# A nanobody against a bacterial pyrophosphokinase, swap by swap

The starting design is a 121-residue nanobody, modelled against a largely helical, positively charged face of Campylobacter 2-amino-4-hydroxy-6-hydroxymethyldihydropteridine pyrophosphokinase, an enzyme of folate synthesis. All structures and effects on binding described here are computed, not measured.

Target sequence: MRLAGARKIVKSRFCPSFFHKRDEFKYEALVGMGGNIGDSAKRFDKFIRAITSDSRFHVVEVSPILINAAFGYEAQDDFSNAVINLQTSMSPRNLLKILGHYESKFKRVRTFKNAPRTLDLDILYFSKKVYKTPRLIVPHPGASKRLSVIVPLGLMRG

Starting nanobody: QVQLQESGGGLVQAGGSLRLSCAASRSLDDDYDVNWYRQPPGMQRELVATIIGDDDTFYADSVKGRFTISRDRARNTVYLQMNSLKPEDTGVYYCNAFTPDIDDGGREEYWGQGTQVTVSS

Computed backbone of the complex, before any changes:
């Protein structure tokens, strides 16, 4: 099922990026990035810079950005998606907590005047593990189905 | 600039307790996560505990139930209470402060110099 509007692939300073893996991390996670308000490319780049400086992680690869232009609905902001491959030694539950903290930090950047919904982070895959709990489902239920995941993931080197 | 200084390490018998302190030279606001890492002899540094904001905490599985991280904002200090210590807990313990907000002109990450913890059998 296609949403209304055109799709396009764009680049930013860090989308795409590629880095060599490190040996000291136990796990890899594919994390979806989403945004639909303001300059999502700039927002994704700020997030990537921040998480690259976070010693709990190592960035392996970042996809290009998929933009879905929206027509026919009152919200006229494009929806942007990208995927990031992270190494970490944290459990999936702890990863979820840290990603929630990042979401909170990025939401409050413009909280006083019609603050944008600027960054959503979802765990799509976590190494080869499967979790089905009330708070955590991995692989993400939409990971193999949604074009917002499939397209940017398909553009990654591997 | 913020400096982090760990203290409270030492030699302790298995089953004993220690409390580590991480004092910041200036106030760390609630934008910074504070982490404790440890580096066992000859091994890679590993995350032990994190405190986010005032009281959102999590721990490595190897220390859960034995270690407690806490924060005293008035003293700019984060503590790691370590109970039921085991020889496997031996290592250099490092305090780390991290914020994802690089637009505020501050540094994303600060590290302390470390404090040695040795647990004898």
């Amino acid at each position: 099922m296609r949403l209304a509007g055109a799709r396009k692939i764009v680049k930013s300073r860090f989308c795409p990026s590629f880095f060599h893996k490190r040996d000291e991390f136990k796990y890899e996670a594919l994390v979806g990035m989403g945004g639909n308000i303001g300059d999502s490319a700039k927002r994704f780049d700020k997030f990537i810079r921040a998480i690259t400086s976070d010693s709990r992680f190592h960035v392996v690869e970042v996809s290009p950005i998929l933009i879905n232009a929206a027509f026919g609905y009152e919200a006229q902001d494009d929806f942007s998606n990208a995927v990031i491959n992270l190494q970490t030694s944290m459990s999936p539950r702890n990863l979820l907590k840290i990603l929630g903290h990042y979401e909170s930090k990025f939401k409050r950047v413009r909280t006083f005047k019609n603050a944008p919904r600027t960054l959503d982070l979802d765990i799509l895959y976590f190494s080869k593990k499967v979790y089905k709990t009330p708070r955590l489902i991995v692989p993400h239920p939409g990971a193999s189905k949604r074009l917002s995941v499939i397209v940017p993931l398909g553009l990654m080197r591997g | 600039q913020v400096q982090l200084q760990e203290s409270g390490g030492g030699l302790v018998q298995a089953g004993g307790s220690l409390r580590l302190s991480c004092a910041a030279s200036r106030s760390l606001d609630d934008d910074y996560d504070v982490n404790w890492y440890r580096q066992p002899p000859g091994m890679q540094r590993e995350l032990v505990a994190t405190i986010i904001g005032d009281d959102d905490t999590f721990y490595a599985d190897s220390v859960k139930g034995r270690f407690t991280i806490s924060r005293d904002r008035a003293r700019n200090t984060v503590y790691l209470q370590m109970n039921s210590l085991k020889p496997e807990d031996t290592g250099v313990y490092y305090c780390n402060a991290f914020t994802p907000d690089i637009d505020d002109g501050g540094r994303e990450e600060y590290w302390g110099q470390g404090t040695q913890v040795t647990v004898s059998s």

Numbering runs sequentially along each chain and follows no antibody scheme. In the binder's first binding loop, CDR1, Asp31 and Asp33 form salt bridges with target Lys105 and Arg56. In CDR2, Phe58 rests on target Asn94, Lys97 and Ile98. CDR3 spreads from target Lys46 to Ser55, while framework Leu47 leans on target Arg56 and Met90.

Each trial makes swaps in the baseline, the best binder so far, and is compared with it.

## Around target Arg56 and along CDR3

Trial 1 combines T50D and P100Y. Binder Thr50 grazes target Arg56, and Pro100 lies against target Tyr102 and Lys105. Predicted affinity is far lower, and the binder cannot be placed reliably. Tyrosine may crowd the site or loosen a loop that proline shaped, though the added acid could also be responsible.

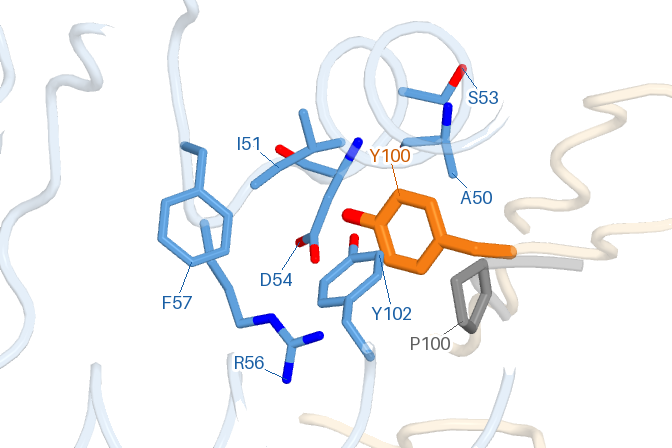
P100Y laid onto the baseline pose near target Ala50, Asp54 and Tyr102, with the old side chain gray, the new one orange and target residues blue. These views use one predicted model apiece and draw its polar contacts as dashes; the description keeps to bonds found in a majority of the models.

Trial 2 makes N35Y and I52L. Binder Asn35 just reaches target Arg56, while Ile52 sits on target His101. The pair is computed to be strongly unfavorable and yields no trustworthy structure. There may be little room for a ring beside the arginine, or leucine may fit the histidine poorly.

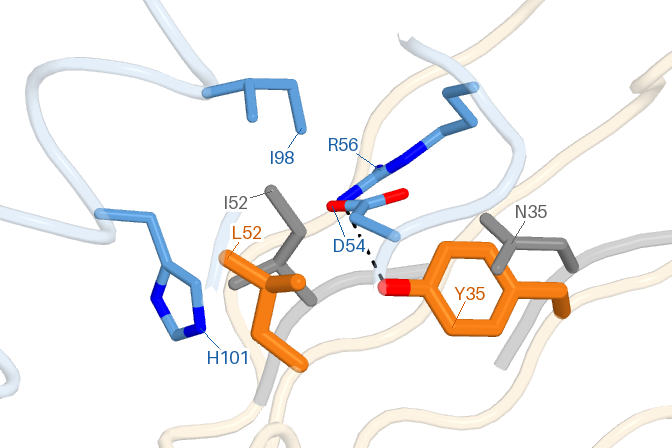
N35Y and I52L with target Asp54, Arg56, Ile98 and His101.

Trial 3 brings D30E, Y32M, I102M and E109W. In the binder, Asp30 brushes target Lys105, Tyr32 has no steady partner, Ile102 touches target Arg49, and Glu109 hydrogen-bonds to target Ser55. The result is much lower predicted affinity. With the pose uncertain, contacts cannot explain the loss.

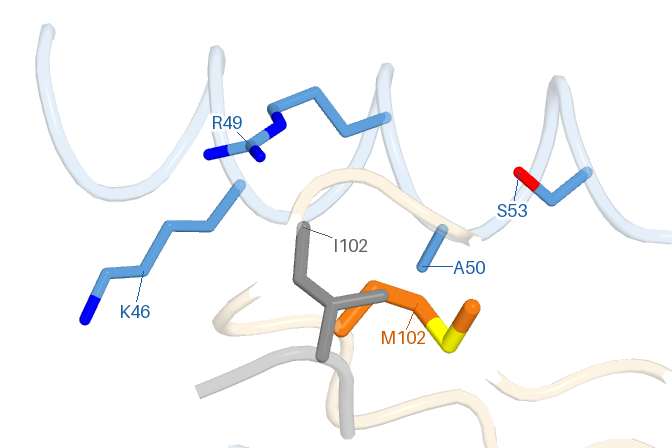
I102M beside target Lys46, Arg49, Ala50 and Ser53.

Trial 4 pairs D103E with R107I. Binder Asp103 has a salt bridge to target Lys46, whereas Arg107 makes no consistent contact. This change is computed to be favorable, and both swaps enter the baseline.

Glu103 keeps the salt bridge, and Ile107 settles against target Arg49 and Ala50. Binder Ile102 trades target Arg49 for Phe106, Asp33 adds packing on target Arg56, and Glu108 leaves target Ser53. Isoleucine plausibly helps by covering the carbon stretch of an arginine while removing positive charge near a basic surface, although the two swaps are not separated here.

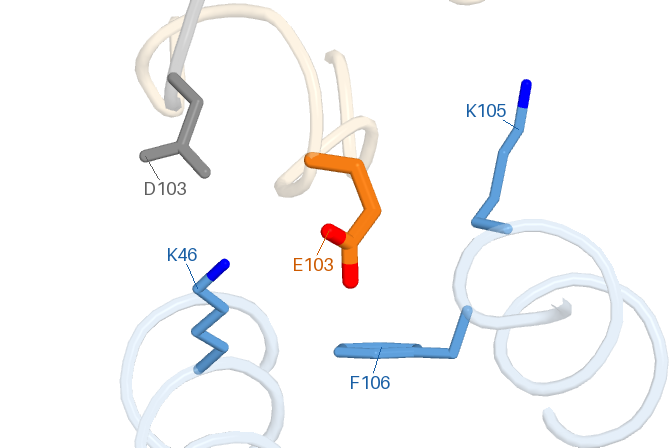
D103E near target Lys46, Lys105 and Phe106, with the old binder laid onto the new pose.

Trial 5 tests D33E, T50E, I102L and E109L. Binder Asp33 pairs with target Arg56, which Thr50 skims. Ile102 contacts target Lys46 and Phe106, and Glu109 bonds to target Ser55. Predicted affinity comes out far lower, with no dependable pose. Glutamate preserves the charge of Asp33 but lengthens it, and two long acids may not fit around one arginine.

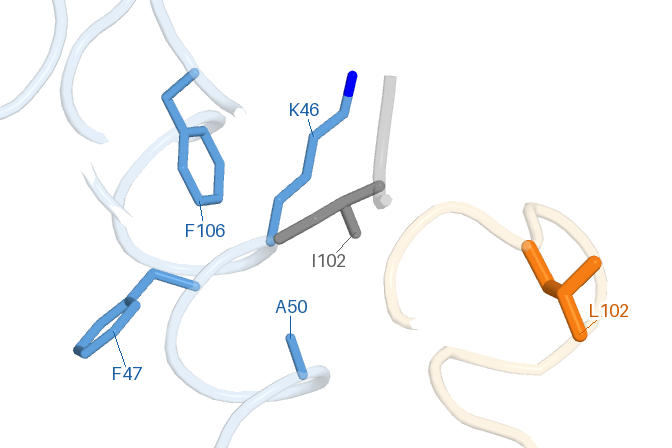
I102L laid onto the baseline pose among target Lys46, Phe47, Ala50 and Phe106.

## Target Ile98, Phe106 and their neighbors

Trial 6 joins F58L to I102L. Binder Phe58 covers target Asn94, Lys97 and Ile98, and Ile102 lies against target Lys46 and Phe106. Predicted affinity is higher, so both swaps carry forward.

Leu58 keeps the ring's partners, and nearby Asp56 now nestles against target Lys97. Leu102 meets target Lys105 and Phe106, with a backbone hydrogen bond to target Lys46. Moving the side chain's branch away from the backbone may let CDR3 seat better. The result also suggests that I102L alone does not explain trial 5.

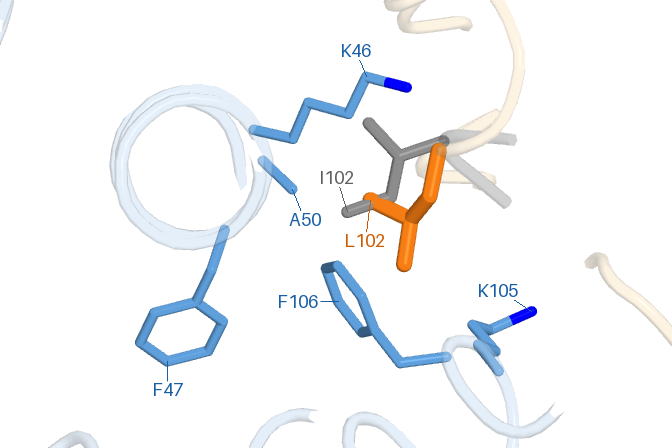
I102L with target Lys46, Phe47, Lys105 and Phe106.

Trial 7 introduces D33Y, Y59N, F98W and L102W. Binder Asp33 engages target Arg56 and His101, and the Tyr59 backbone bonds to target Asn94. Phe98 covers target Ser53 and Asp54, while Leu102 covers target Lys105 and Phe106. The set is computed to be very unfavorable, leaving the binder's position unresolved. Three larger side chains may overfill the interface just as a salt bridge is removed.

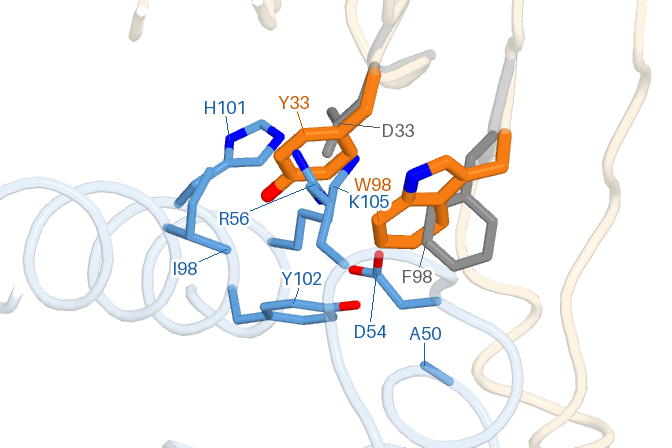
D33Y and F98W laid onto the baseline pose near target Asp54, Arg56, His101 and Tyr102.

Trial 8 consists of D31S, D33T, G53R and G105E. The binder's two aspartates pair with target Lys105 and Arg56, and its two glycines lightly touch target His101 and Arg49, respectively. Predicted affinity is much lower, and no convincing complex emerges. Removing two paired acids and adding an arginine probably suits this basic face poorly.

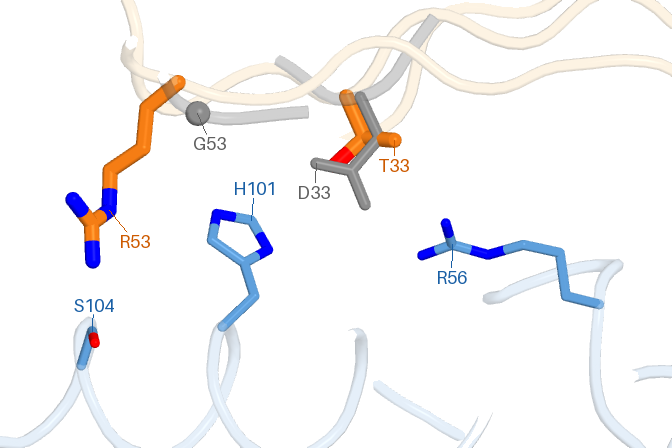
D33T and G53R beside target Arg56, His101 and Ser104.

Trial 9 changes two neighbors, L58Q and Y59R. Binder Leu58 sits on target Asn94, Lys97 and Ile98, and Tyr59 bonds through its backbone to that asparagine. These swaps are computed to be strongly unfavorable.

Gln58 touches target Met90 and hydrogen-bonds to target Asn94 and the backbone of Ser89 and Ser91, but no longer covers target Lys97 or Ile98. Arg59 finds no steady partner. The new polar bonds apparently do not repay the lost contacts, and the extra positive charge may add to the cost.

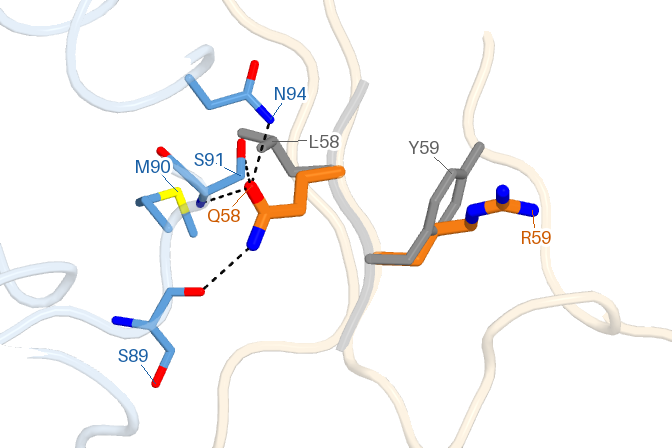
L58Q and Y59R near target Ser89, Met90, Ser91 and Asn94, with the old binder laid onto the new pose.

## The polar edges and the CDR2 patch

Trial 10 makes T57P, T99N, D104T and E109N. Binder Thr57 grazes target Lys97, Thr99 and Asp104 lack stable contacts, and Glu109 bonds to target Ser55. The combination is computed to be favorable, and all four swaps join the baseline.

Asn99 gains a hydrogen bond to target Lys105. Pro57 has no steady contact, and Thr104 and Asn109 only skim target Lys46 and Ser53. Elsewhere, binder Thr50 now hydrogen-bonds to target Arg56 and Tyr37 to that arginine's backbone, while binder Asp56 loses its packing on target Lys97. The gain may come partly from better seating of unchanged residues, so no single swap earns the credit.

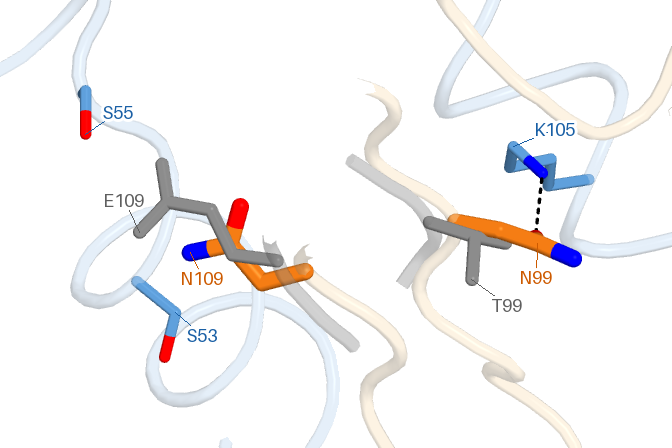
E109N and T99N with target Ser53, Ser55 and Lys105.

Trial 11 tries L58Y and G105A. Binder Leu58 occupies its patch on target Asn94, Lys97 and Ile98, and the Gly105 backbone bonds to target Arg49. Predicted affinity ends up far lower.

Tyr58 reaches target Met90 but leaves Lys97, and Ala105 has no lasting contact. Binder Pro100 gains target Tyr102, but Thr50 and Tyr59 lose their hydrogen bonds. The tyrosine may displace CDR2, or the CDR3 turn may need glycine's flexibility.

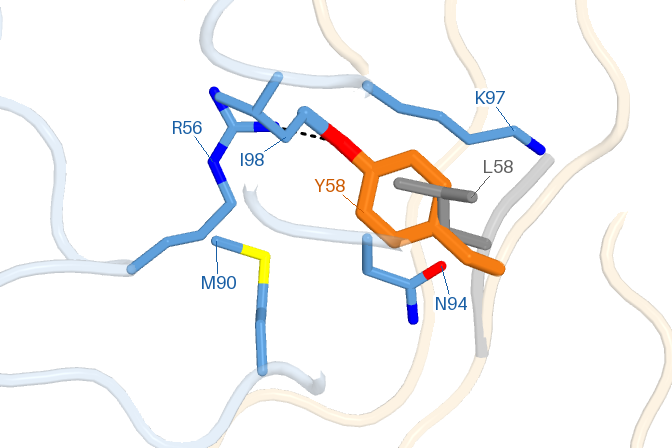
L58Y among target Met90, Asn94, Lys97 and Ile98.

Trial 12 couples D56N with L58F. Binder Asp56 makes only glancing contact with target Lys97, part of the patch under Leu58. Predicted affinity is essentially unchanged, and the baseline stays. Phe58 keeps leucine's partners, while Asn56 has none. The patch seems to accept either hydrophobic residue, which hints that I102L matters more than F58L in trial 6.

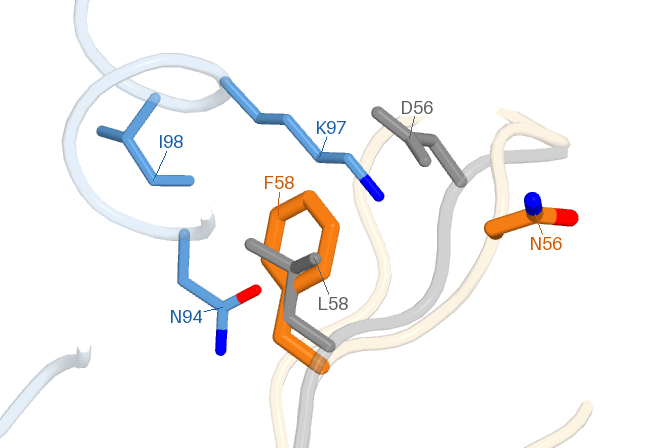
L58F and D56N facing target Asn94, Lys97 and Ile98.

Trial 13 applies D33S and L58A. Binder Asp33 bonds to target Arg56 and His101, and Leu58 spans target Asn94, Lys97 and Ile98. The computed effect is highly unfavorable. Ser33 scarcely reaches the arginine, and Ala58 retains only the asparagine. Both side chains look too short for their jobs, and new backbone bonds from binder Pro57 and Pro100 to target Lys97 and Lys105 do not compensate.

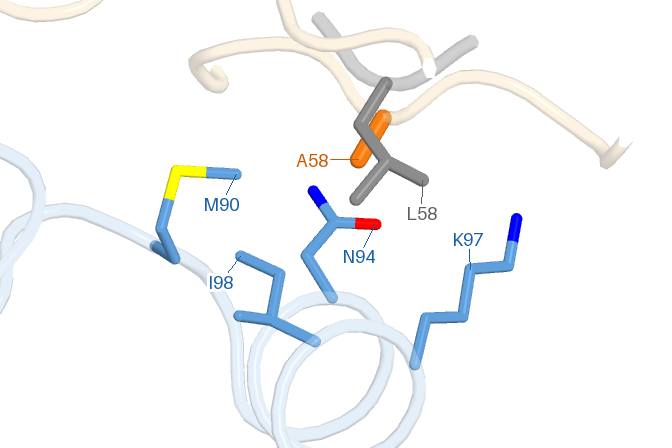
L58A with target Met90, Asn94, Lys97 and Ile98.

## From target Lys105 to Arg49

Trial 14 groups D31N, N35V, N99G and T104S. Binder Asn99 and the Asp31 backbone both hydrogen-bond to target Lys105, while Asn35 and Thr104 brush target Arg56 and Lys46. Predicted affinity is far lower, and the binding arrangement is uncertain. Losing an acid and a hydrogen-bonding side chain around one lysine is a possible cause, as is a floppier CDR3.

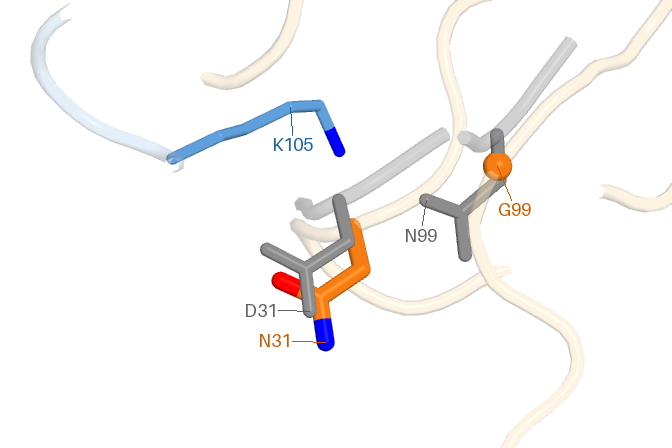
D31N and N99G laid onto the baseline pose around target Lys105.

Trial 15 restores two starting residues through L58F and I107R. Binder Leu58 lies on the patch around target Ile98, and Ile107 on target Arg49 and Ser53. The pair is computed to be unfavorable.

Phe58 keeps the patch and adds target Met90, but Arg107 loses contact. Binder Thr50 and Tyr59 give up their hydrogen bonds, and Pro100 and Leu102 repack. Since L58F is tolerated in trial 12, the likelier cause is replacing isoleucine with a positive charge near target Arg49.

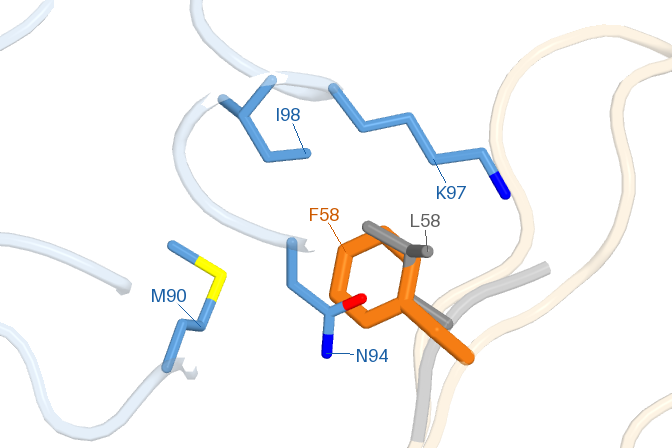
L58F against target Met90, Asn94, Lys97 and Ile98.

Trial 16 uses T50E and G105Y. Binder Thr50 hydrogen-bonds to target Arg56, as the Gly105 backbone does to target Arg49. Much lower predicted affinity follows, without a reliable pose. The turn may not hold a tyrosine, and glutamate may be too long for its site despite its complementary charge.

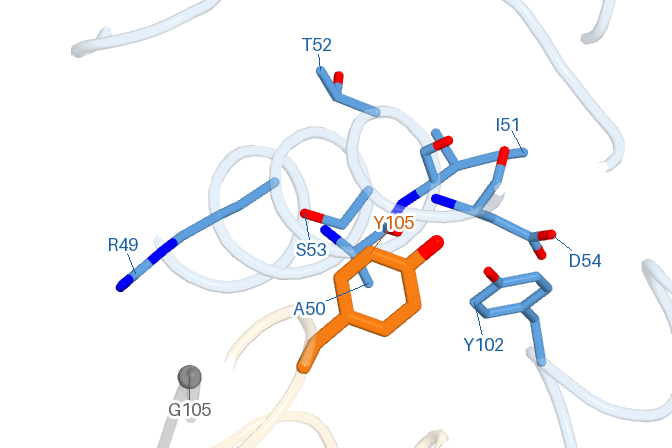
G105Y laid onto the baseline pose near target Arg49, Ala50, Ser53 and Tyr102.

## Between target Arg56 and Ile98

Trial 17 combines T50L, D56H, L58S and I107L. Binder Thr50 bonds to target Arg56, Asp56 grazes target Lys97, Leu58 covers the patch around target Ile98, and Ile107 meets target Arg49 and Ser53. Together the swaps are computed to be strongly unfavorable.

The pose shifts, and binder Tyr59 loses its backbone bond. Ser58 hydrogen-bonds to target Asn94 and Lys97, Leu107 moves onto target Ala50, and Leu50 and His56 make only faint contact. As in trial 9, polar bonds at binder position 58 seem a poor substitute for packing, though the other swaps may share the blame.

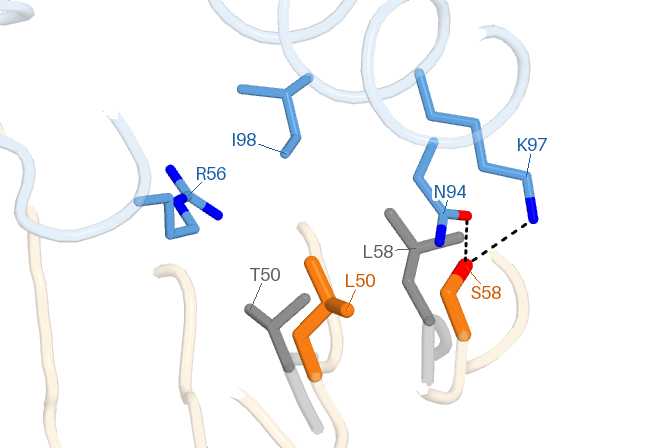
L58S and T50L with target Arg56, Asn94, Lys97 and Ile98.

Trial 18 makes D33V and T50L. Both old binder residues bond to target Arg56, and Asp33 also bonds to target His101. Predicted affinity is far lower.

Val33 rests on target His101 and Leu50 on target Ile98, which binder Ile52 no longer covers. Binder Tyr37 loses its bond to the arginine's backbone, although Pro100 gains a backbone bond to target Lys105. Hydrophobic contact probably cannot make up for stripping the arginine of its polar partners.

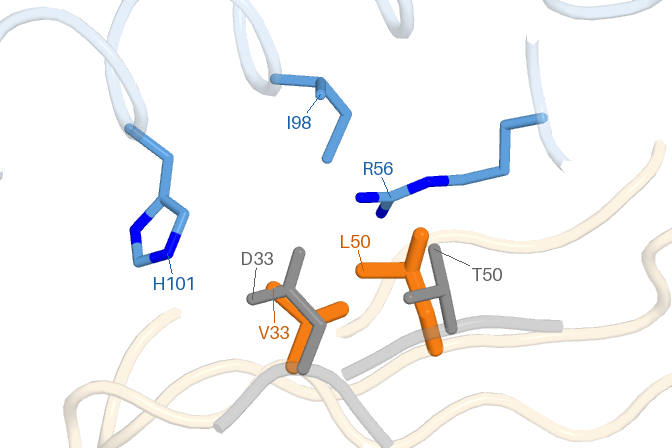
D33V and T50L around target Arg56, Ile98 and His101.

## What this target wants

The best design comes from trial 10, with far higher predicted affinity than the start and a confidently modelled interface. It carries T57P, F58L, T99N, I102L, D103E, D104T, R107I and E109N.

Final nanobody: QVQLQESGGGLVQAGGSLRLSCAASRSLDDDYDVNWYRQPPGMQRELVATIIGDDDPLYADSVKGRFTISRDRARNTVYLQMNSLKPEDTGVYYCNAFNPDLETGGIENYWGQGTQVTVSS

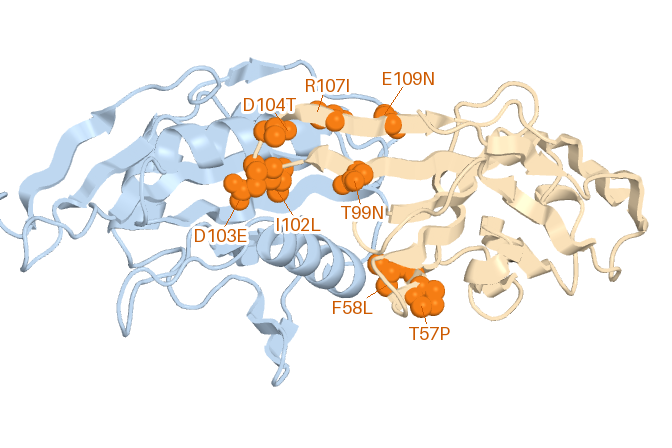
The whole final complex, with the target pale blue, the binder pale orange and side chains that differ from the start as orange spheres.

The predictions favor compact polar partners for target Arg56: aspartate at binder position 33 and threonine at 50, supported by framework Tyr37 and Leu47. Target Lys105 takes hydrogen bonds from binder Asn99 and the Asp31 backbone.

Around that center, they favor hydrophobic side chains: leucine or phenylalanine at binder position 58 over target Ile98, leucine at 102 against target Phe106, and isoleucine at 107 along target Arg49. Binder Phe98 and Pro100 add packing, while the backbones of Glu103 and Gly105 bond to target Lys46 and Arg49.

The predictions disfavor variants that replace binder Asp33, Thr50 or Gly105, put a small or polar residue at 58, add arginines, or introduce bulky aromatics into CDR3. Because every trial changes several residues, these patterns are firmer for the combinations than for any single swap.